Researcher: The target is an HxlR family transcriptional regulator from Bacillota: MYKRKMEPDIRCPLEYGLEIFGGKWKSRIICVLSAKKILRYSELRQEMSNITDAVLASTLKELITDGIVERKSYDEILPRVEYSLTEKGLSVVPILQSICKWSGIFYKEDTENVMPHCQKCNHRGGFYI

The starting design is a 63-residue minibinder: SKARILELLQYVVDYYAVLLPFETRAAIAKRTRRRMAATDDIDELERILLEARREFEEAYRNQ

Structure prediction before any mutation:
Amino acid sequence: MYKRKMEPDIRCPLEYGLEIFGGKWKSRIICVLSAKKILRYSELRQEMSNITDAVLASTLKELITDGIVERKSYDEILPRVEYSLTEKGLSVVPILQSICKWSGIFYKEDTENVMPHCQKCNHRGGFYI
Amino acid sequence: SKARILELLQYVVDYYAVLLPFETRAAIAKRTRRRMAATDDIDELERILLEARREFEEAYRNQ
Repeated sequence: MYKRKMEPDIRCPLEYGLEIFGGKWKSRIICVLSAKKILRYSELRQEMSNITDAVLASTLKELITDGIVERKSYDEILPRVEYSLTEKGLSVVPILQSICKWSGIFYKEDTENVMPHCQKCNHRGGFYI
Repeated sequence: SKARILELLQYVVDYYAVLLPFETRAAIAKRTRRRMAATDDIDELERILLEARREFEEAYRNQ
């Protein structure tokens, strides 16, 4: 019998949550899909800024496996696939908003590298104080 | 047109983005794009696209 020695060492609900939606790429995908609702893969890549195709594909697969993102494929002449948040994925959004609220107390707004989505969210979309 | 066929190839590549390991998907895509770059013959480009679709399907079925 073969065991994988690289399984995550999860010891509490916080660590589980961080495995499921933690990190730069997972949180960005969740935020983008929260705002845009439904995107094709190429559209999601365009929204993500500076993500490689390899990282997007692997990150998206993890989110799908964990039940955060839903992949819908359509039986059409031209193959079409769409990505959106599940109800579980939507339940993460208030958690991320709380992180944005806390961070906003300490993070100066005047950086020029803020993602286009975050720019709108900071003052128009309500993710931010 | 050649541009349209390249667009259709990208749709196929994107369809398999989470279904195949990245290296498998990237290898098929890279090889297919090299073949398409070598010709402007639309009939040949369409044949290359169909062959690529079969390669992706076979890879998915065999994992």

Where do they meet?

Modeller: The target site spans helical residues Y41, S42, R45 and D53 to I64, strand residues including R71 and R80, and loop residues R40, L78 and P79. The binder covers it with helix 1, a loop and helix 2. All structures and binding effects here are computed, not measured.

Researcher: Is complex formation favoured or disfavoured by Y15D with A17L?

Modeller: Strongly disfavoured, in the prediction. In helix 1, binder Y15 lies against target S73 and P79 and makes a backbone hydrogen bond with R71, while binder A17 touches target Y41. The mutant has no reliable placement, so lost ring packing and crowding by leucine are only possible causes.

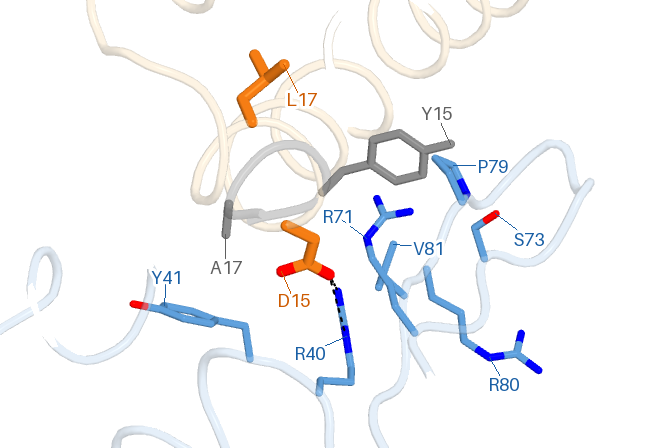
Y15D and A17L near target Y41, R71, S73 and P79, with old side chains gray, new ones orange and target residues blue. These views use one predicted model apiece and draw its polar contacts as dashes; the text goes by what most predictions agree on, which may be fewer bonds.

Researcher: I'm deciding whether to order D14V with F22W. Does it bind better or worse than the start?

Modeller: Worse; predicted binding drops. Binder D14 rests on target Y41, and binder F22, in helix 2, on target D53 and A54. Valine removes a charge and tryptophan adds bulk, but the mutant's position is too uncertain to blame either.

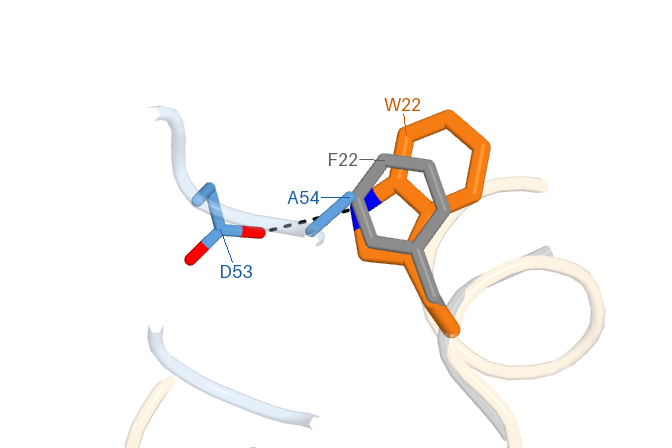
F22W beside target D53 and A54.

Researcher: Should R25F with K30E be considered a downgrade?

Modeller: No, a large predicted upgrade, and it becomes the current lead. In helix 2, binder R25 trades its salt bridge with target D53 for a ring against Y41, D53 and A57. Binder K30 has no lasting contact, whereas E30 touches target D53 despite their like charges.

The binder also shifts: its Q10, Y11 and V13 gain packing on target S42, R80 and Y41, respectively. Its Y11 loses a hydrogen bond to target R40, and its D14 and Y15 lose packing on target Y41 and S73. Burying the new ring may drive the gain, but neither mutation is tested alone.

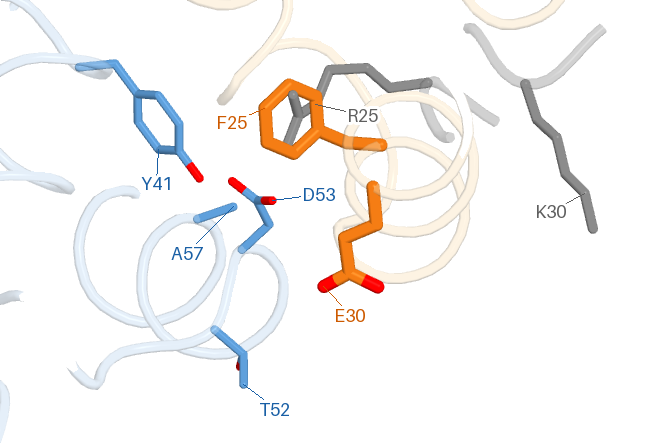
R25F and K30E with target Y41, D53 and A57.

Researcher: Do Y11D and L20R favour the complex?

Modeller: They are predicted to disfavour it heavily. In the current lead, binder Y11 nestles among target R40, L78 and R80, while binder L20, in the loop, has no stable partner. Aspartate could complement the arginines but lacks the ring's broad surface. No dependable pose emerges to check that.

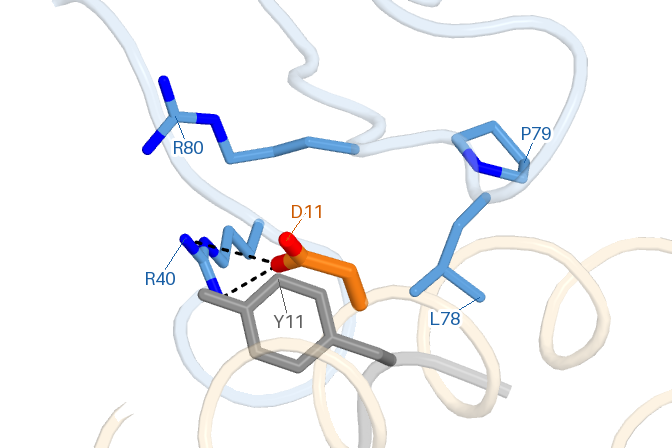
Y11D among target R40, L78 and R80.

Researcher: Would D14H with F25H bind better or worse than the current lead?

Modeller: Much worse, as modelled. Binder D14 now forms a salt bridge with target R40 and hydrogen bonds to the side chain and backbone of S42. Histidines would remove that negative charge and make binder position 25 more polar against target Y41 and A57, though their actual contacts are unresolved.

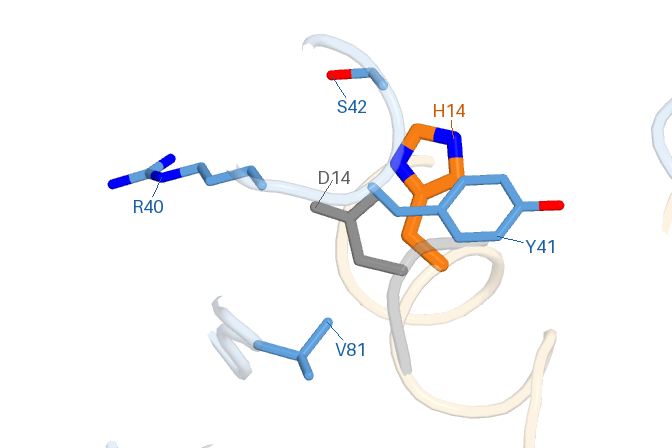
D14H near target R40, Y41 and S42.

Researcher: Is Y11W with A29N a step down?

Modeller: Yes, a steep predicted one, with no trustworthy pose. Tryptophan may fit poorly where binder Y11 meets target R40, L78 and R80. Binder A29 only grazes target D53, and the larger asparagine might crowd it.

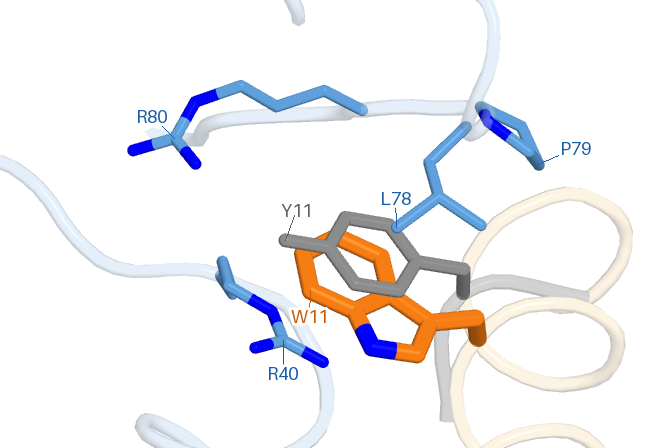
Y11W with target R40, L78 and R80.

Researcher: Is binding favoured by Y11I with R33Y?

Modeller: It is computed to be strongly disfavoured. Binder I11 keeps target L78 but loses R40 and R80. Binder R33, in helix 2, forms a salt bridge with target D53 and lies against the like-charged R45; tyrosine holds neither. Binder E30 gains a hydrogen bond to target D53's backbone, while binder Y15 leaves target V81. Shorter reach and lost charge pairing could both matter.

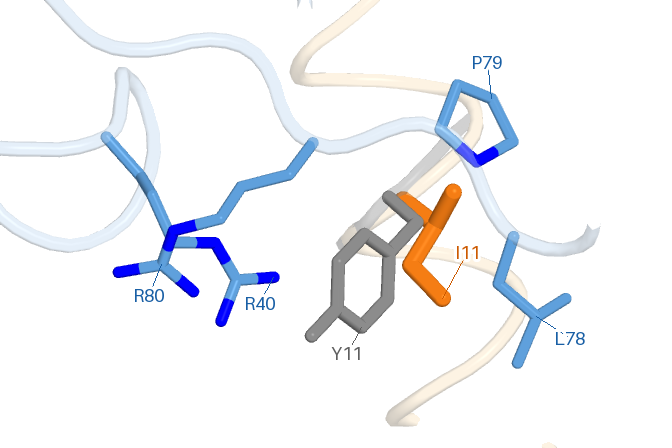
Y11I beside target R40, L78 and R80.

Researcher: Is V13N with E30Y worth ordering over the current lead?

Modeller: No; expected binding falls sharply. Binder V13 gives target Y41 a nonpolar neighbour, a role asparagine may fill poorly. Tyrosine at binder position 30 removes a like charge near target D53 but adds bulk. Without a settled pose, the cause stays open.

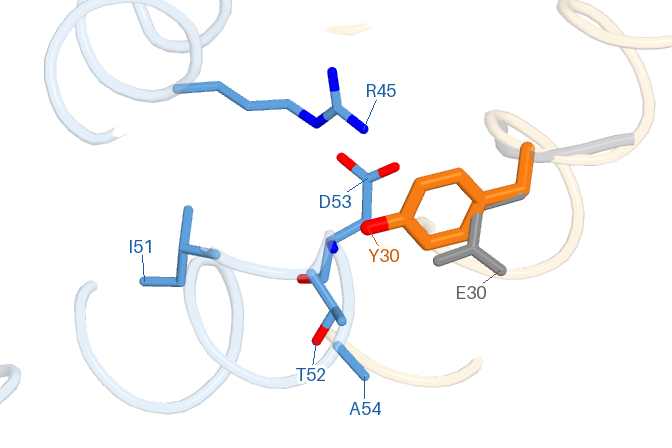
E30Y laid onto the earlier design's pose, near target R45, T52 and D53.

Researcher: Does Y11N with D14I count as a downgrade?

Modeller: Yes, a severe one in the prediction. Binder Y11 and D14 both engage target R40, and these mutations remove the ring and the carboxylate that also holds target S42. That plausibly loosens helix 1, although the mutant cannot be placed reliably.

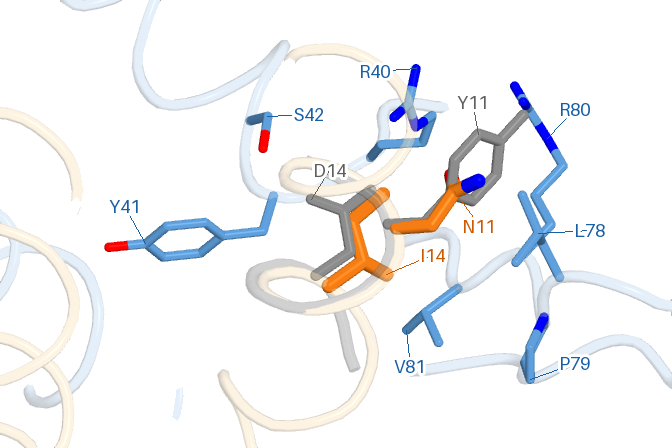
D14I and Y11N overlaid on the earlier pose, with target R40, S42 and L78.

Researcher: Do F22L and E30Y favour or disfavour association?

Modeller: They greatly disfavour it, as computed. Binder F22 spreads over target Y2, A54, A57 and S58, and leucine changes that shape while staying nonpolar. With no clear pose, contacts cannot explain the drop. E30Y appears in another losing mutant, but never alone.

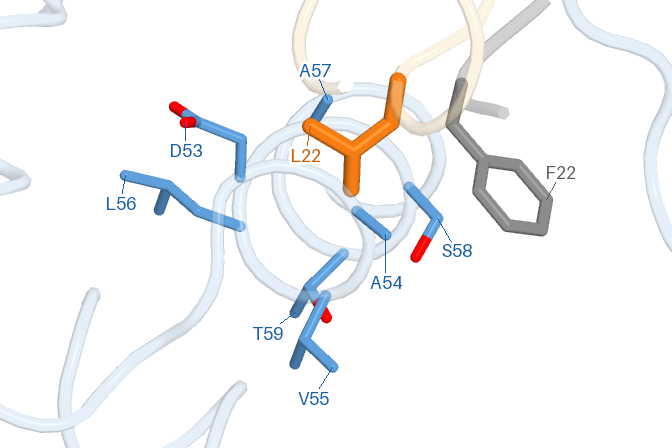
F22L superimposed on the earlier pose, by target A54, A57 and S58.

Researcher: Does A17Y with F22V bind better or worse?

Modeller: Far worse, by prediction, and its placement is uncertain. Binder A17 sits against target Y41, where a tyrosine may not fit. Valine at binder position 22 replaces the ring over target A54 and S58 with a branched side chain less suited to helices.

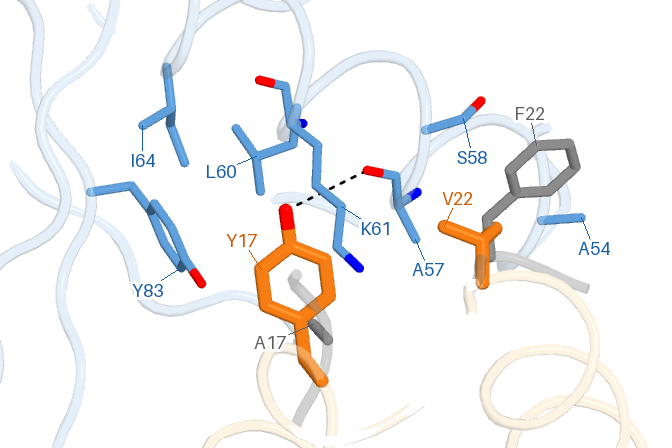
A17Y and F22V with target A54, A57, L60 and Y83.

Researcher: Would F25I with R33W be a downgrade?

Modeller: Yes, a large computed one. Isoleucine lacks the flat face that binder F25 offers target Y41, and tryptophan cannot reproduce binder R33's salt bridge to target D53. Both explanations are tentative because the mutant finds no convincing pose.

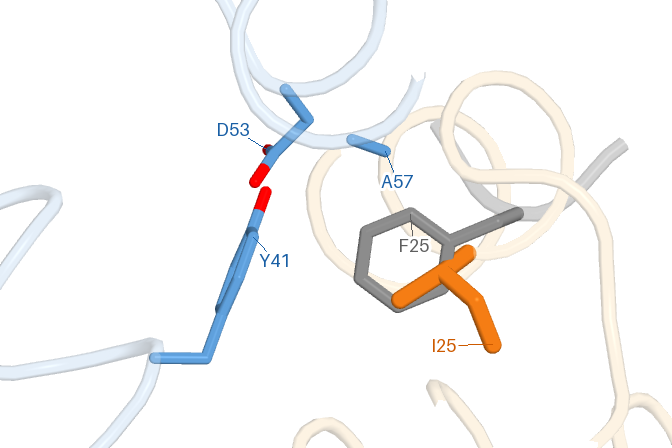
F25I laid onto the earlier pose, beside target Y41, D53 and A57.

Researcher: Is the complex favoured by F25Q with R33Y?

Modeller: It is strongly disfavoured in the model, with the geometry unresolved. The same ring and salt bridge disappear, and a polar amide seems no remedy near target Y41 and A57. The two losses cannot be separated.

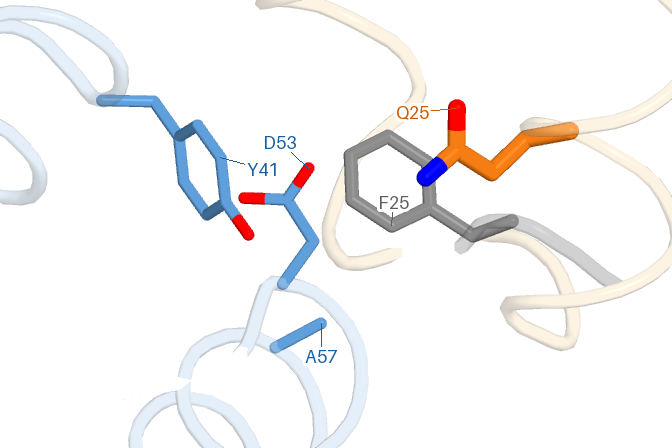
F25Q near target Y41, D53 and A57.

Researcher: If I order Q10N with F22A, should I expect better or worse binding?

Modeller: Better; predicted binding improves, and this becomes the current lead. In helix 1, binder N10 keeps glutamine's packing on target S42 and adds a hydrogen bond. Binder A22 retains target A54 and S58 while giving up Y2 and A57, and binder L20 gains a backbone hydrogen bond with target K61. Smaller side chains may let the binder settle more snugly, but the credit belongs to the pair.

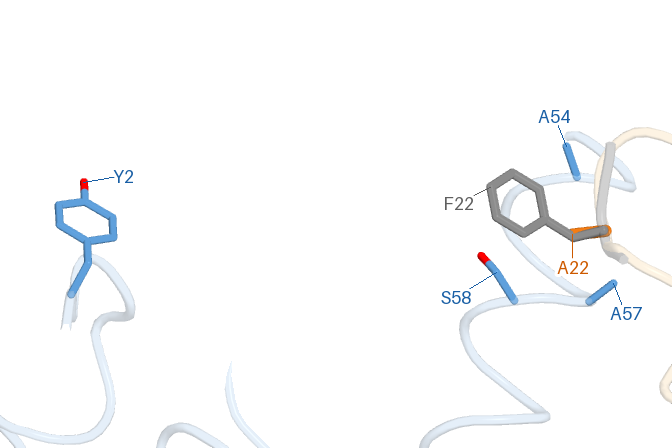
F22A with target Y2, A54, A57 and S58.

Researcher: Is E7D with L20Q a step down from that lead?

Modeller: Yes, a predicted downgrade. Binder E7, in helix 1, forms a salt bridge with target R40 that aspartate loses, probably through shorter reach. Binder Q20 preserves the backbone bond with target K61. The binder's A22 and E23 pick up target A57 and K3, but its N10 loses the hydrogen bond to target S42 and its L19 leaves target R71.

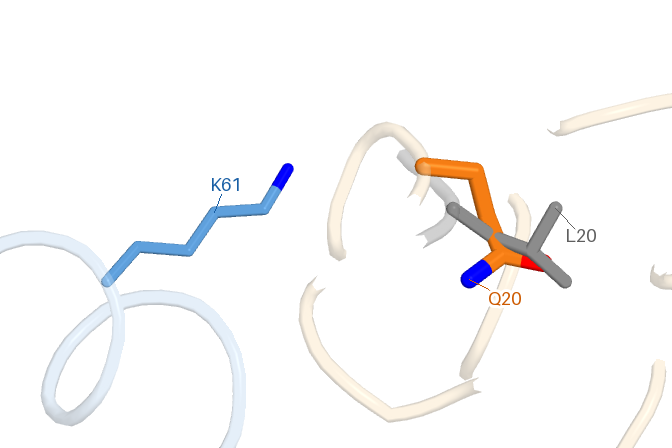
L20Q beside target K61.

Researcher: Do Y11W and D14N favour complex formation?

Modeller: They are predicted to disfavour it strongly. Binder W11 keeps target L78 and R80 but exchanges R40 for P79. Binder N14 still hydrogen bonds to target S42, yet loses the R40 salt bridge and the Y41 packing present in this lead. Binder N10's hydrogen bond and Y15's contact with target V81 also go, while binder A22 gains target A57. Releasing target R40 is a plausible cause.

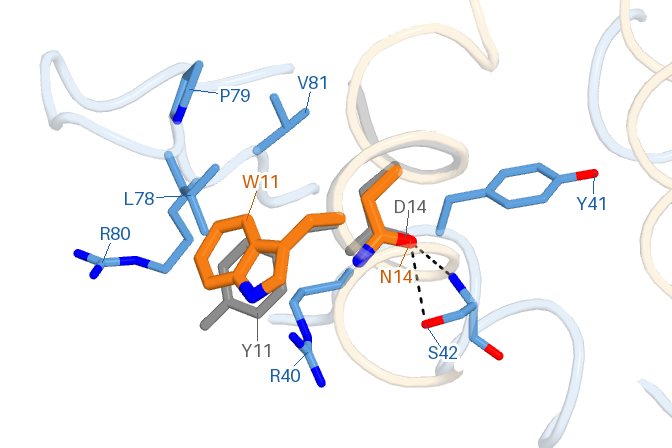
D14N and Y11W among target R40, S42, L78 and P79.

Researcher: Would Y11M with V18D be a better or worse binder to order?

Modeller: Much worse, as modelled. Binder M11 reaches only target L78. In the loop, binder V18 lies against target L60, K61 and I64; aspartate keeps I64 and gains a salt bridge with R71 and a hydrogen bond to Y83. Those bonds may not repay the lost nonpolar packing. Binder N10 and Y15 suffer the same losses as in the previous mutant, and A22 swaps target A54 for A57.

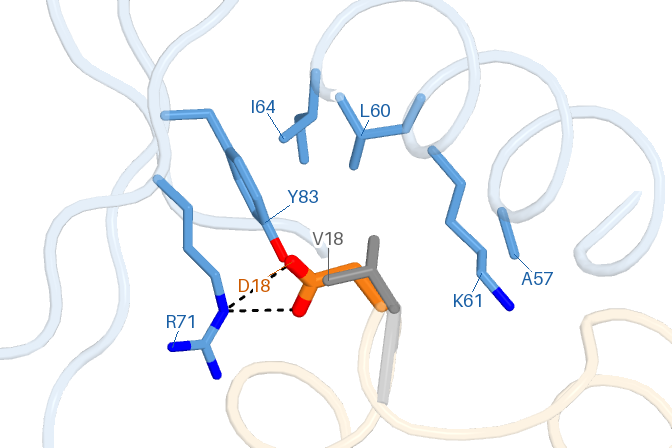
V18D with target L60, I64, R71 and Y83.

Researcher: Should I regard D14T with F25Y as a downgrade?

Modeller: Yes, a major predicted one. Threonine cannot supply binder D14's charge to target R40, and a hydroxyl on binder F25 may be awkward near target Y41, D53 and A57. No reliable pose distinguishes these possibilities.

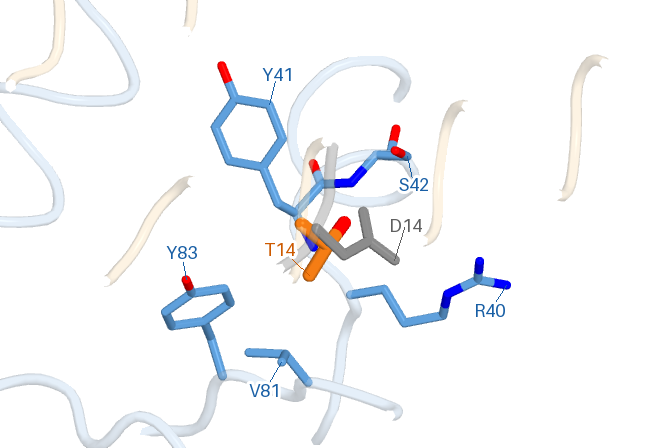
D14T overlaid on the earlier pose, near target R40, Y41 and S42.

Researcher: Is association favoured or disfavoured by Y11D with Y15M?

Modeller: Disfavoured, in the prediction. Binder D11 makes a salt bridge with target R40 but gives up the ring's packing, including L78 and R80. Binder M15 keeps the backbone bond with target R71 and touches P79, but loses V81. The new charge pair apparently does not make up for both rings.

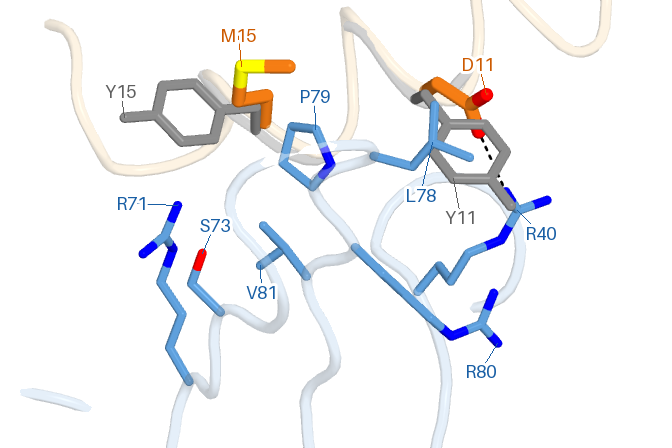
Y15M and Y11D with target R40, R71, L78, P79 and V81.

Researcher: Which design is best overall?

Modeller: The one carrying R25F, K30E, Q10N and F22A, which has a confidently modelled interface and is predicted to bind far better than the start: SKARILELLNYVVDYYAVLLPAETFAAIAERTRRRMAATDDIDELERILLEARREFEEAYRNQ

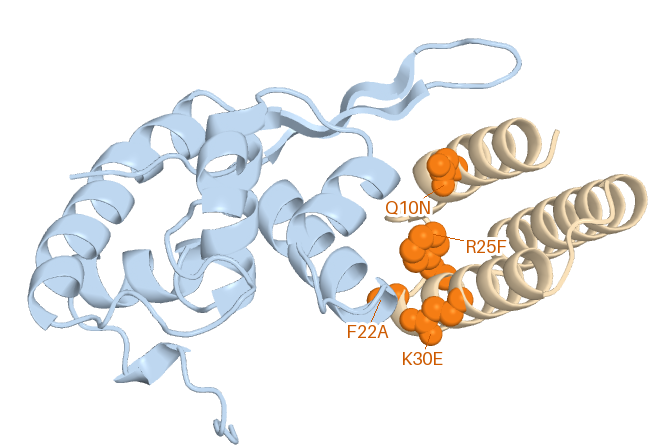
The final complex, with the target pale blue, the binder pale orange and side chains that differ from the start as orange spheres.

Researcher: What does this target want from a binder?

Modeller: Mutations come in pairs here, so preferences at single positions are inferences. On helix 1, the predictions favour tyrosine at 11 against target R40, L78 and R80, and aspartate at 14 linking target R40 and S42. Binder E7 and N10 add polar bonds to that same pair, Y15 covers target P79 and V81, and small nonpolar residues at binder positions 13 and 17 meet target Y41.

In the loop, they favour a nonpolar valine at 18 against target L60 and I64. On helix 2, they favour phenylalanine at 25 against target Y41 and A57, accompanied by binder E30, and arginine at 33 paired with target D53. Alanine suffices at binder position 22, at least alongside N10.

They argue against replacing binder Y11 or F25, even with other aromatics, neutralising D14 or R33, enlarging A17, or placing a charge at 18. A new salt bridge is no assurance of better predicted binding when it comes at the cost of packing.